The target was a PQQ-like beta-propeller repeat protein from the PVC group of bacteria, possibly a single domain of it, with this sequence: MTAGHGLWRLSKGSNVSSPVYHDGHLYFAHENLGVVNCVEARTGKIVYEERLTPSPGQIYSSPVLADGKLYYVSRRGSVFVLAAKPTFEQLARNDLGDRTTFNASPALADGRLLLRSDQFLYCIGQ

The starting design was a 66-residue minibinder: SIRVDLNLERKRVNGYEISRLRPIIYDDDEDDELRAEVERYLIRILAAEDEEELERILEELEEVIS

Backbone model:
Amino acid sequence: MTAGHGLWRLSKGSNVSSPVYHDGHLYFAHENLGVVNCVEARTGKIVYEERLTPSPGQIYSSPVLADGKLYYVSRRGSVFVLAAKPTFEQLARNDLGDRTTFNASPALADGRLLLRSDQFLYCIGQ
Amino acid sequence: SIRVDLNLERKRVNGYEISRLRPIIYDDDEDDELRAEVERYLIRILAAEDEEELERILEELEEVIS
Repeated sequence: MTAGHGLWRLSKGSNVSSPVYHDGHLYFAHENLGVVNCVEARTGKIVYEERLTPSPGQIYSSPVLADGKLYYVSRRGSVFVLAAKPTFEQLARNDLGDRTTFNASPALADGRLLLRSDQFLYCIGQ
Repeated sequence: SIRVDLNLERKRVNGYEISRLRPIIYDDDEDDELRAEVERYLIRILAAEDEEELERILEELEEVIS
């Protein structure tokens, strides 16, 4: 990942998801620690580093940005909803109750989140 | 021929609408083009916003696979 030419970059071995950019900030999750980050895109300065509750397990996919919200999807099928701003605010957690794994990247279509597990296709909207 | 069992479920949880499918596609002829078309209908079915839209999409799918 490159955010700004020659300004900064994530260190090798960070084990984080690919980030999403929003309003001067990058948002991403640590793959294994249940931690999400917001950093300033120009400098790499950490704005927040906070734990999701309850612990999500692994998050390999990038967050999805829609309508002022960030959606983080764990491999176990928990969907965490955060406010898309540089202040940490977890708005919701929805457990899909799927006992299989979510390996594919989430997609967004018409304001709805599309997910795929080993056995189901999901569409989630508000 | 293709036959499809959708196994569509819809419910509302914490102010969110959650729809899910576990489709079973019986593709006896191994018609990859027709199967791909059917799979595109599955996404439309999953994302249908109301019963009227869903019924229309299902009618279209039945015509495709009949």

The site centred on the target's last strand, Leu121 to Gly125, and the surface around it. The binder's second strand lay alongside, with Glu17, Ser19 and Leu21 forming backbone hydrogen bonds to target Gly125, Cys123 and Leu121. Between these, binder Tyr16, Ile18, Arg20 and Arg22 reached the target with their side chains. Asn14, in a binder loop, hydrogen-bonded to target Asn94, and Leu46, on the binder's first helix, rested against target Leu121, Tyr122 and Cys123.

All structures and outcomes here were computed, not measured. Each design was made by swapping binder residues in the best design so far, the baseline, and was compared with it.

## Design 1

Tyr16→Trp + Arg22→Lys ranked about the same, so the starting design remained the baseline. The larger ring at position 16 kept tyrosine's contacts with target Val81, Ile124 and Gln126 and added Val79 and Asn94. Lys22 still lay against target Phe120 and now hydrogen-bonded to Gln119. Both swaps preserved the character of the side chain, and the extra contacts brought no net gain.

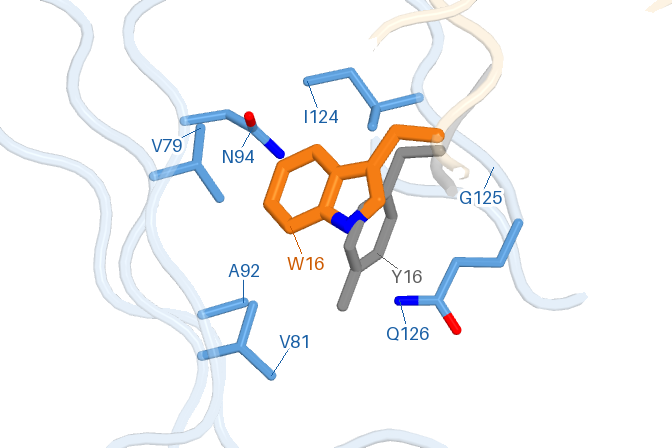
Tyr16→Trp near target Val81, Ile124 and Gln126, with the old side chain gray, the new one orange and target residues blue. Each close-up shows one of several predicted models, with close polar atoms joined by dashes; the text counts only contacts that most of the models share.

## Design 2

With Tyr16→Ile + Arg20→Gln, predicted affinity fell sharply, and the swaps were dropped. The binder could not be placed reliably. Tyr16 had covered a largely nonpolar patch, while Arg20 had lain along target Phe120 and Tyr122, hydrogen-bonding to the latter. Isoleucine lacks the broad ring and glutamine the reach and charge, so either could have been responsible.

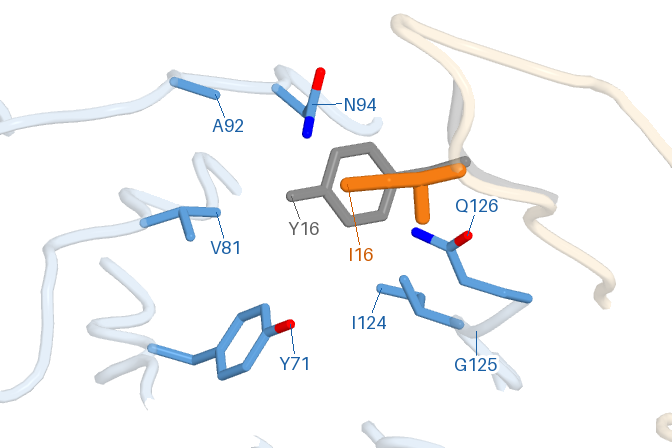
Tyr16→Ile beside target Tyr71, Val81 and Ile124.

## Design 3

Arg22→Asp ranked worse and was not kept. At the end of the binder's pairing strand, the short aspartate still touched target Phe120 but no longer Gln119. Binder Arg20 also lost its hydrogen bond to target Tyr122. These losses may have outweighed new packing between binder Leu21 and target Leu121.

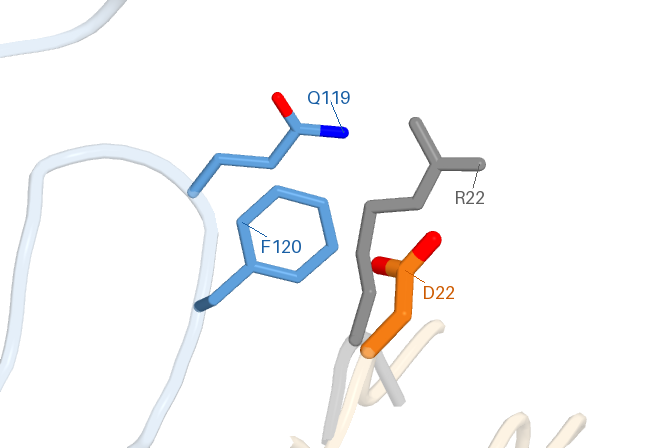
Arg22→Asp next to target Gln119 and Phe120.

## Design 4

Val13→Lys + Glu17→Leu + Ala47→Leu was predicted to destabilize the complex greatly, leaving the baseline unchanged. Val13, on the binder's first strand, had only grazed target Asn94, and Ala47, on the first helix, had done the same with target Arg112 and Cys123. Glu17 had paired through its backbone. With no dependable model of the new complex, these modest contacts could not identify the cause.

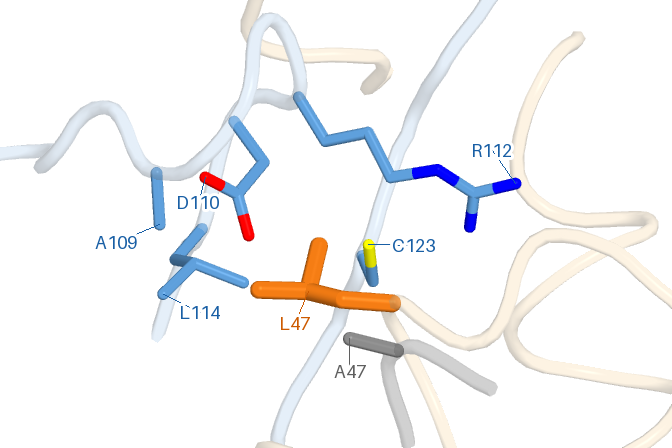
Ala47→Leu, laid onto the earlier design's pose, near target Ala109, Arg112 and Leu114.

## Design 5

Computed binding went down with Glu9→Asp, which was discarded. Neither residue made lasting contact with the target from this spot on the first strand. Binder Arg20 did lose its hydrogen bond to target Tyr122, hinting at an indirect effect, but the contacts offered no direct explanation.

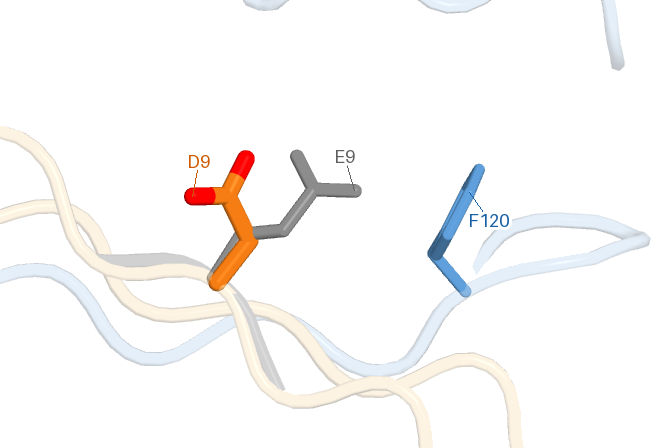
Glu9→Asp, shown with target Phe120.

## Design 6

Glu49→Arg left the ranking essentially unchanged and was not adopted. In the loop after the first helix, glutamate had only brushed target Arg112. Arginine hydrogen-bonded to the backbone of target Asp110 but brought a positive charge close to Arg112, and the two effects may have cancelled. Binder Tyr16 and Ile43 also picked up packing against target Gly125 and Leu114, respectively.

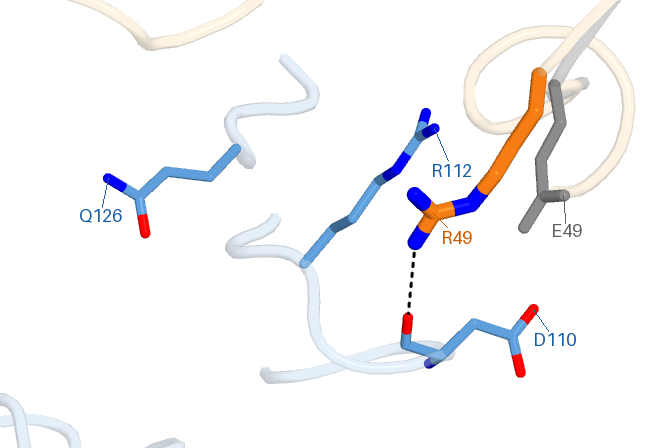
Glu49→Arg near target Asp110 and Arg112.

## Design 7

The modelled interface deteriorated with Tyr16→Trp + Arg20→Lys + Leu46→Met, and the baseline stood. The binder's position became uncertain. Trp16 had been accommodated in design 1, so suspicion fell more on the other swaps. Lysine lacks arginine's flat guanidinium group, which suits aromatic rings such as target Phe120 and Tyr122, and a longer methionine might have fitted poorly against the target strand.

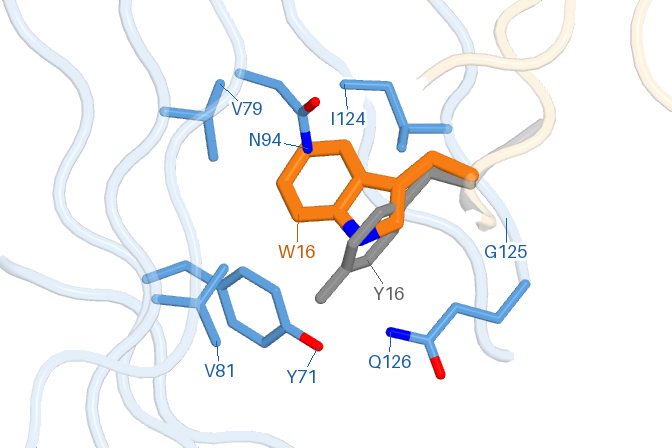
Tyr16→Trp among target Val79, Val81 and Ile124.

## Design 8

Asn14→Lys + Ile18→Leu + Ala47→Lys ranked far worse and was set aside. No trustworthy complex emerged, though each swap suggested a possible cost. Asn14 had supplied the hydrogen bond to target Asn94. Ile18, whose branched shape suits a strand, had nestled against target Leu96 and Ile124. Lys47 would have carried a positive charge toward target Arg112.

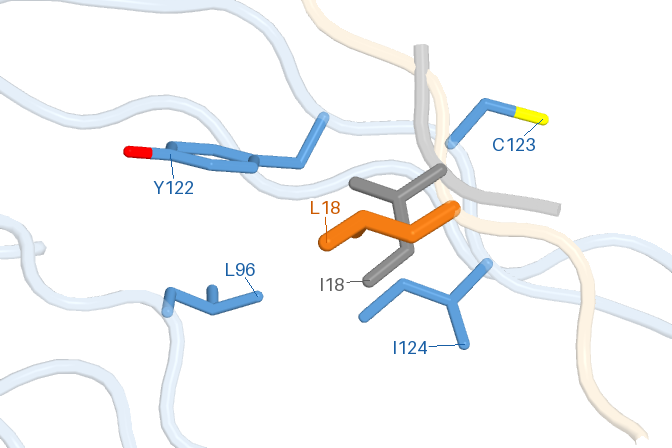
Ile18→Leu by target Leu96, Tyr122 and Ile124.

## Design 9

Predicted affinity fell with Glu17→Met + Ser19→Arg + Leu21→Gln, so none was retained. All three positions kept their backbone hydrogen bonds, showing that strand pairing could survive quite different side chains. However, Arg19 sat close to target Arg112. That repulsion was a plausible cost, unredeemed by added packing from binder Tyr16 and Ile18.

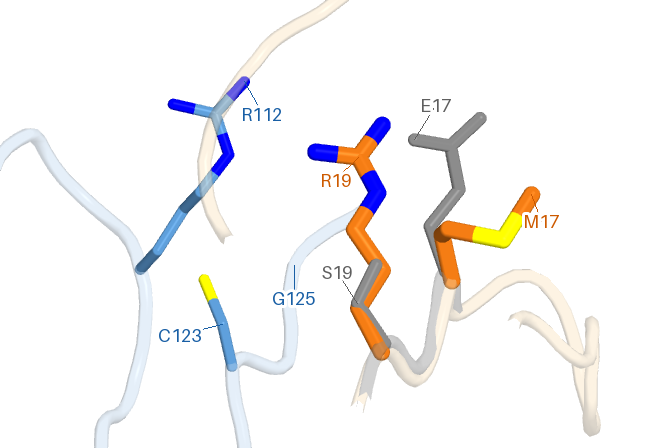
Ser19→Arg and Glu17→Met alongside target Arg112, Cys123 and Gly125.

## Design 10

Arg20→Ile + Leu21→Glu sent computed binding steeply down and was rejected. The pair left no reliable binding arrangement. Isoleucine could not reproduce arginine's long reach over target Phe120 and Tyr122, while glutamate put a charge near the nonpolar target Leu121. Every design replacing Arg20 had now lost ground, although always with other swaps present.

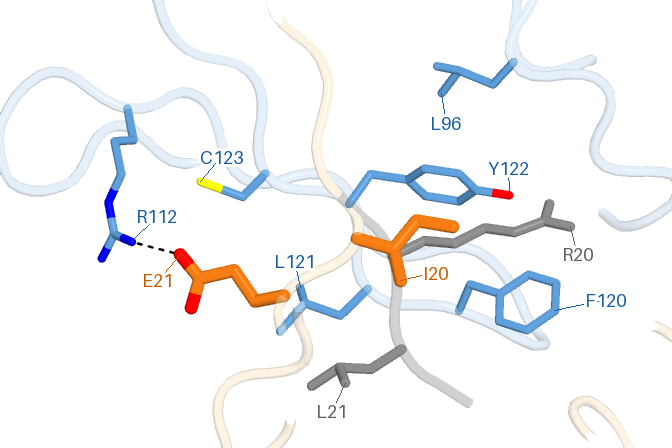
Arg20→Ile and Leu21→Glu facing target Phe120, Leu121 and Tyr122.

## Design 11

Ala47→Asp ranked far worse, and the baseline was again unchanged. The binder no longer settled convincingly on the target. An acid near target Arg112 might look attractive, but the alanine also faced Cys123, with Leu114 nearby. A short, charged side chain probably paid too much for shedding its water against this partly nonpolar surface.

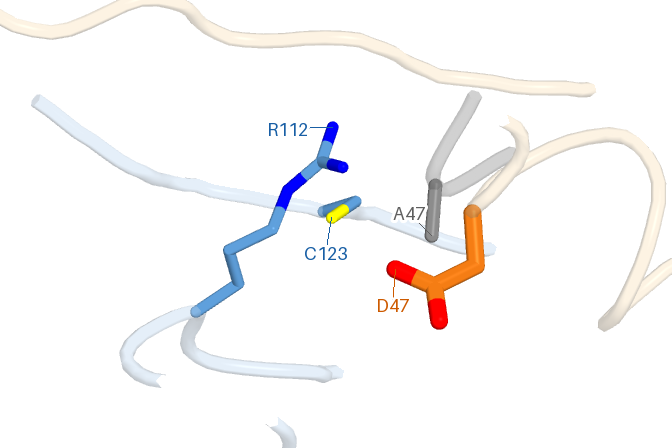
Ala47→Asp near target Arg112 and Cys123.

## Design 12

With Val13→Arg + Arg22→Asp + Ala47→Met, the modelled interface improved, and this became the baseline. Where alanine had hardly reached the target, the flexible, nonpolar Met47 spread over target Ala109, Asp110, Arg112 and Leu114, and its backbone hydrogen-bonded to Arg112. Arg13 only skimmed target Asn94 and Asp95.

Asp22 repeated the contact changes of design 3, where it had been unfavorable alone. Met47 was therefore the likeliest source of the gain, though it was never tested by itself.

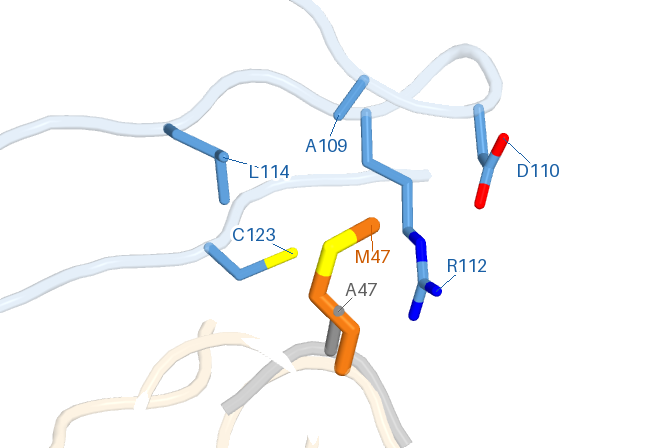
Ala47→Met against target Ala109, Asp110, Arg112 and Leu114.

## Design 13

Leu21→Phe + Asp22→Trp was predicted to destabilize the complex severely and was not carried forward. Binder Leu21 had both paired with and packed against target Leu121, while Asp22 had touched target Phe120. Two bulky rings may have crowded this end of the strand, but the model was too uncertain to show it.

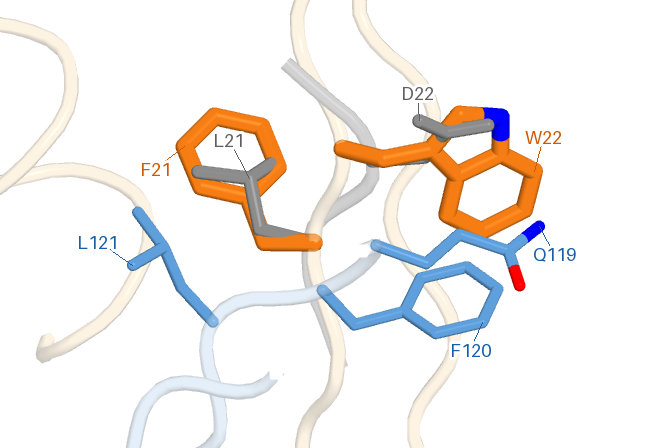
Leu21→Phe and Asp22→Trp beside target Gln119, Phe120 and Leu121.

## Design 14

Predicted affinity plunged with Glu17→Leu, so glutamate stayed. No credible placement was found, and this swap might also have accounted for design 4. The contacts did not explain why: Glu17 had bonded to target Gly125 only through its backbone, and methionine had preserved that pairing in design 9.

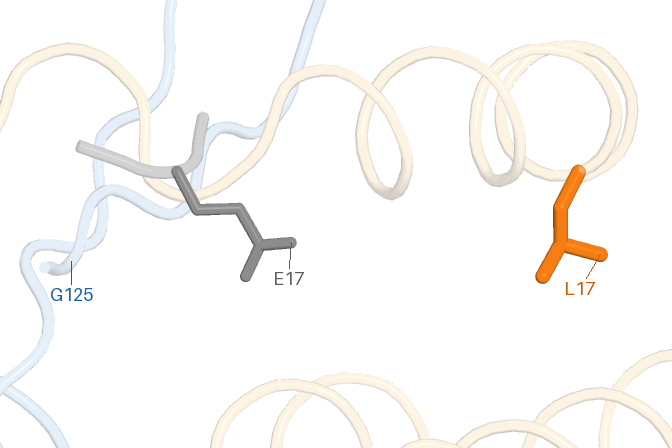
Glu17→Leu, laid onto the earlier design's pose, opposite target Gly125.

## Design 15

Arg13→Gln + Glu49→Arg ranked better and became the new baseline. Gln13 turned a glancing contact into packing on target Asn94 and a hydrogen bond to the backbone of Asp95, work well suited to a neutral amide. Position 49 exchanged a salt bridge with target Arg112 for one with Asp110, and packed against Arg112 despite their like charges. Binder Met47 lost its contact with Asp110.

Glu49→Arg had been neutral in design 6, so the gain may have come from Gln13, or from Arg49 finding a salt bridge in this altered background.

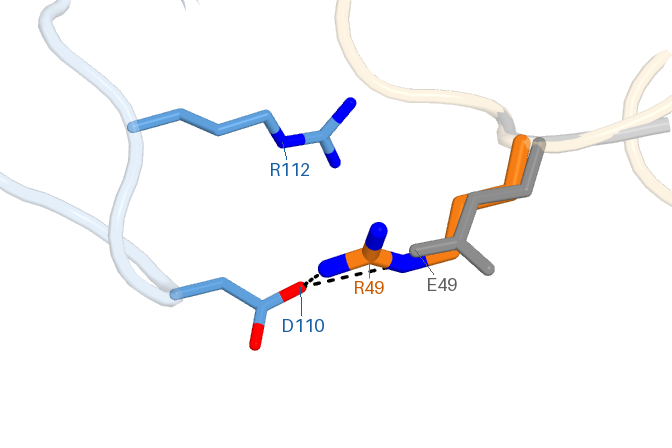
Glu49→Arg with target Asp110 and Arg112.

## Design 16

Computed binding went up with Leu46→Val, which joined the baseline. Valine touched the same target residues as leucine: Leu121, Tyr122 and Cys123. The new contacts appeared elsewhere, as binder Glu39 formed a salt bridge with target Arg116 and binder Asp22 hydrogen-bonded to target Gln119. The smaller side chain may have let the helix settle more snugly against the sheet.

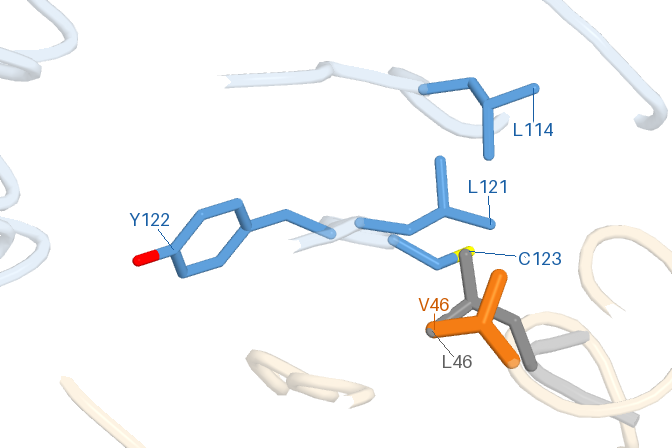
Leu46→Val facing target Leu114, Leu121, Tyr122 and Cys123.

## Design 17

Lys11→Tyr + Ser19→Gly + Leu54→Ala made no clear difference to the ranking, and the baseline held. On the first strand, position 11 traded a faint contact with target Asp95 for faint ones with Leu96 and Tyr122. Gly19 kept the backbone pairing with target Cys123, and position 54, on the second helix, made no steady contact with the target.

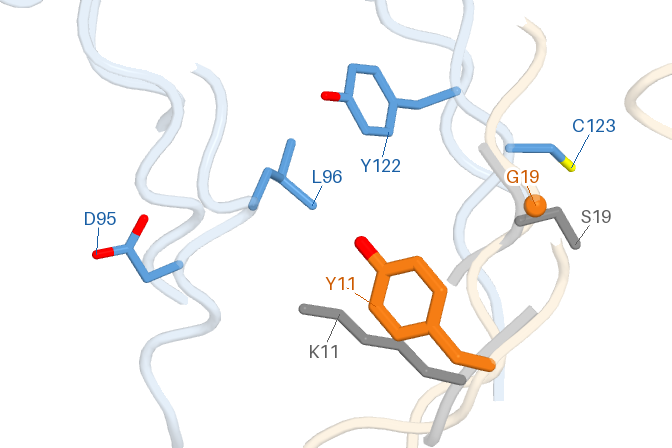
Ser19→Gly and Lys11→Tyr near target Asp95, Leu96, Tyr122 and Cys123.

## Design 18

Predicted affinity held level with Ile2→Met + Ser19→Gly, and neither was kept. Position 2, on the first strand, did not engage the target before or after. Gly19 again paired with target Cys123, suggesting that the serine side chain contributed little.

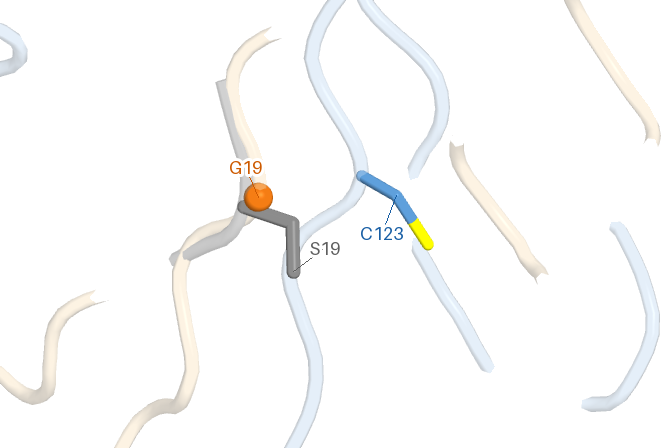
Ser19→Gly opposite target Cys123.

## What the predictions favored

Design 16 was the best overall and ranked far better than the start, with a confidently predicted interface. It carried Val13→Gln + Arg22→Asp + Leu46→Val + Ala47→Met + Glu49→Arg: SIRVDLNLERKRQNGYEISRLDPIIYDDDEDDELRAEVERYLIRIVMARDEEELERILEELEEVIS

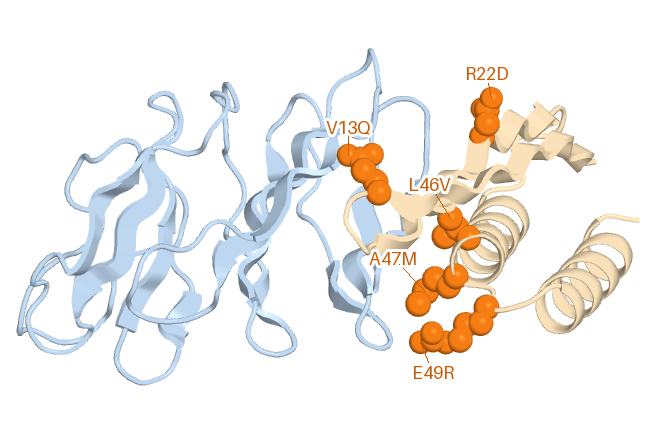
The final complex, with the target pale blue, the binder pale orange and side chains that differ from the start as orange spheres.

The predictions favored a binder that extended the target's sheet through backbone bonds at positions 17, 19 and 21. Around this pairing, they favored an aromatic ring at 16 over target Val81 and Ile124, isoleucine at 18 against Leu96 and Ile124, and arginine at 20 along Phe120 and Tyr122. These preferences were inferred from combined swaps. Binder position 19 did well with a small residue, and 17 and 21 were best left as glutamate and leucine.

On the binder's helix, the predictions favored compact valine at 46 and a long, flexible, nonpolar residue at 47 reaching target Ala109 and Leu114. Polar partners completed the rim: binder Gln13 and Asn14 near target Asn94, Glu39 opposite target Arg116, and Arg49 opposite target Asp110.

The clearest swaps to avoid were aspartate at 47 and leucine at 17, while aspartate at 9 or 22 cost less when introduced alone. Designs that replaced Arg20, put a positive charge at 19 or 47, or placed bulky rings at both 21 and 22 also ranked worse, though the individual causes remained unresolved.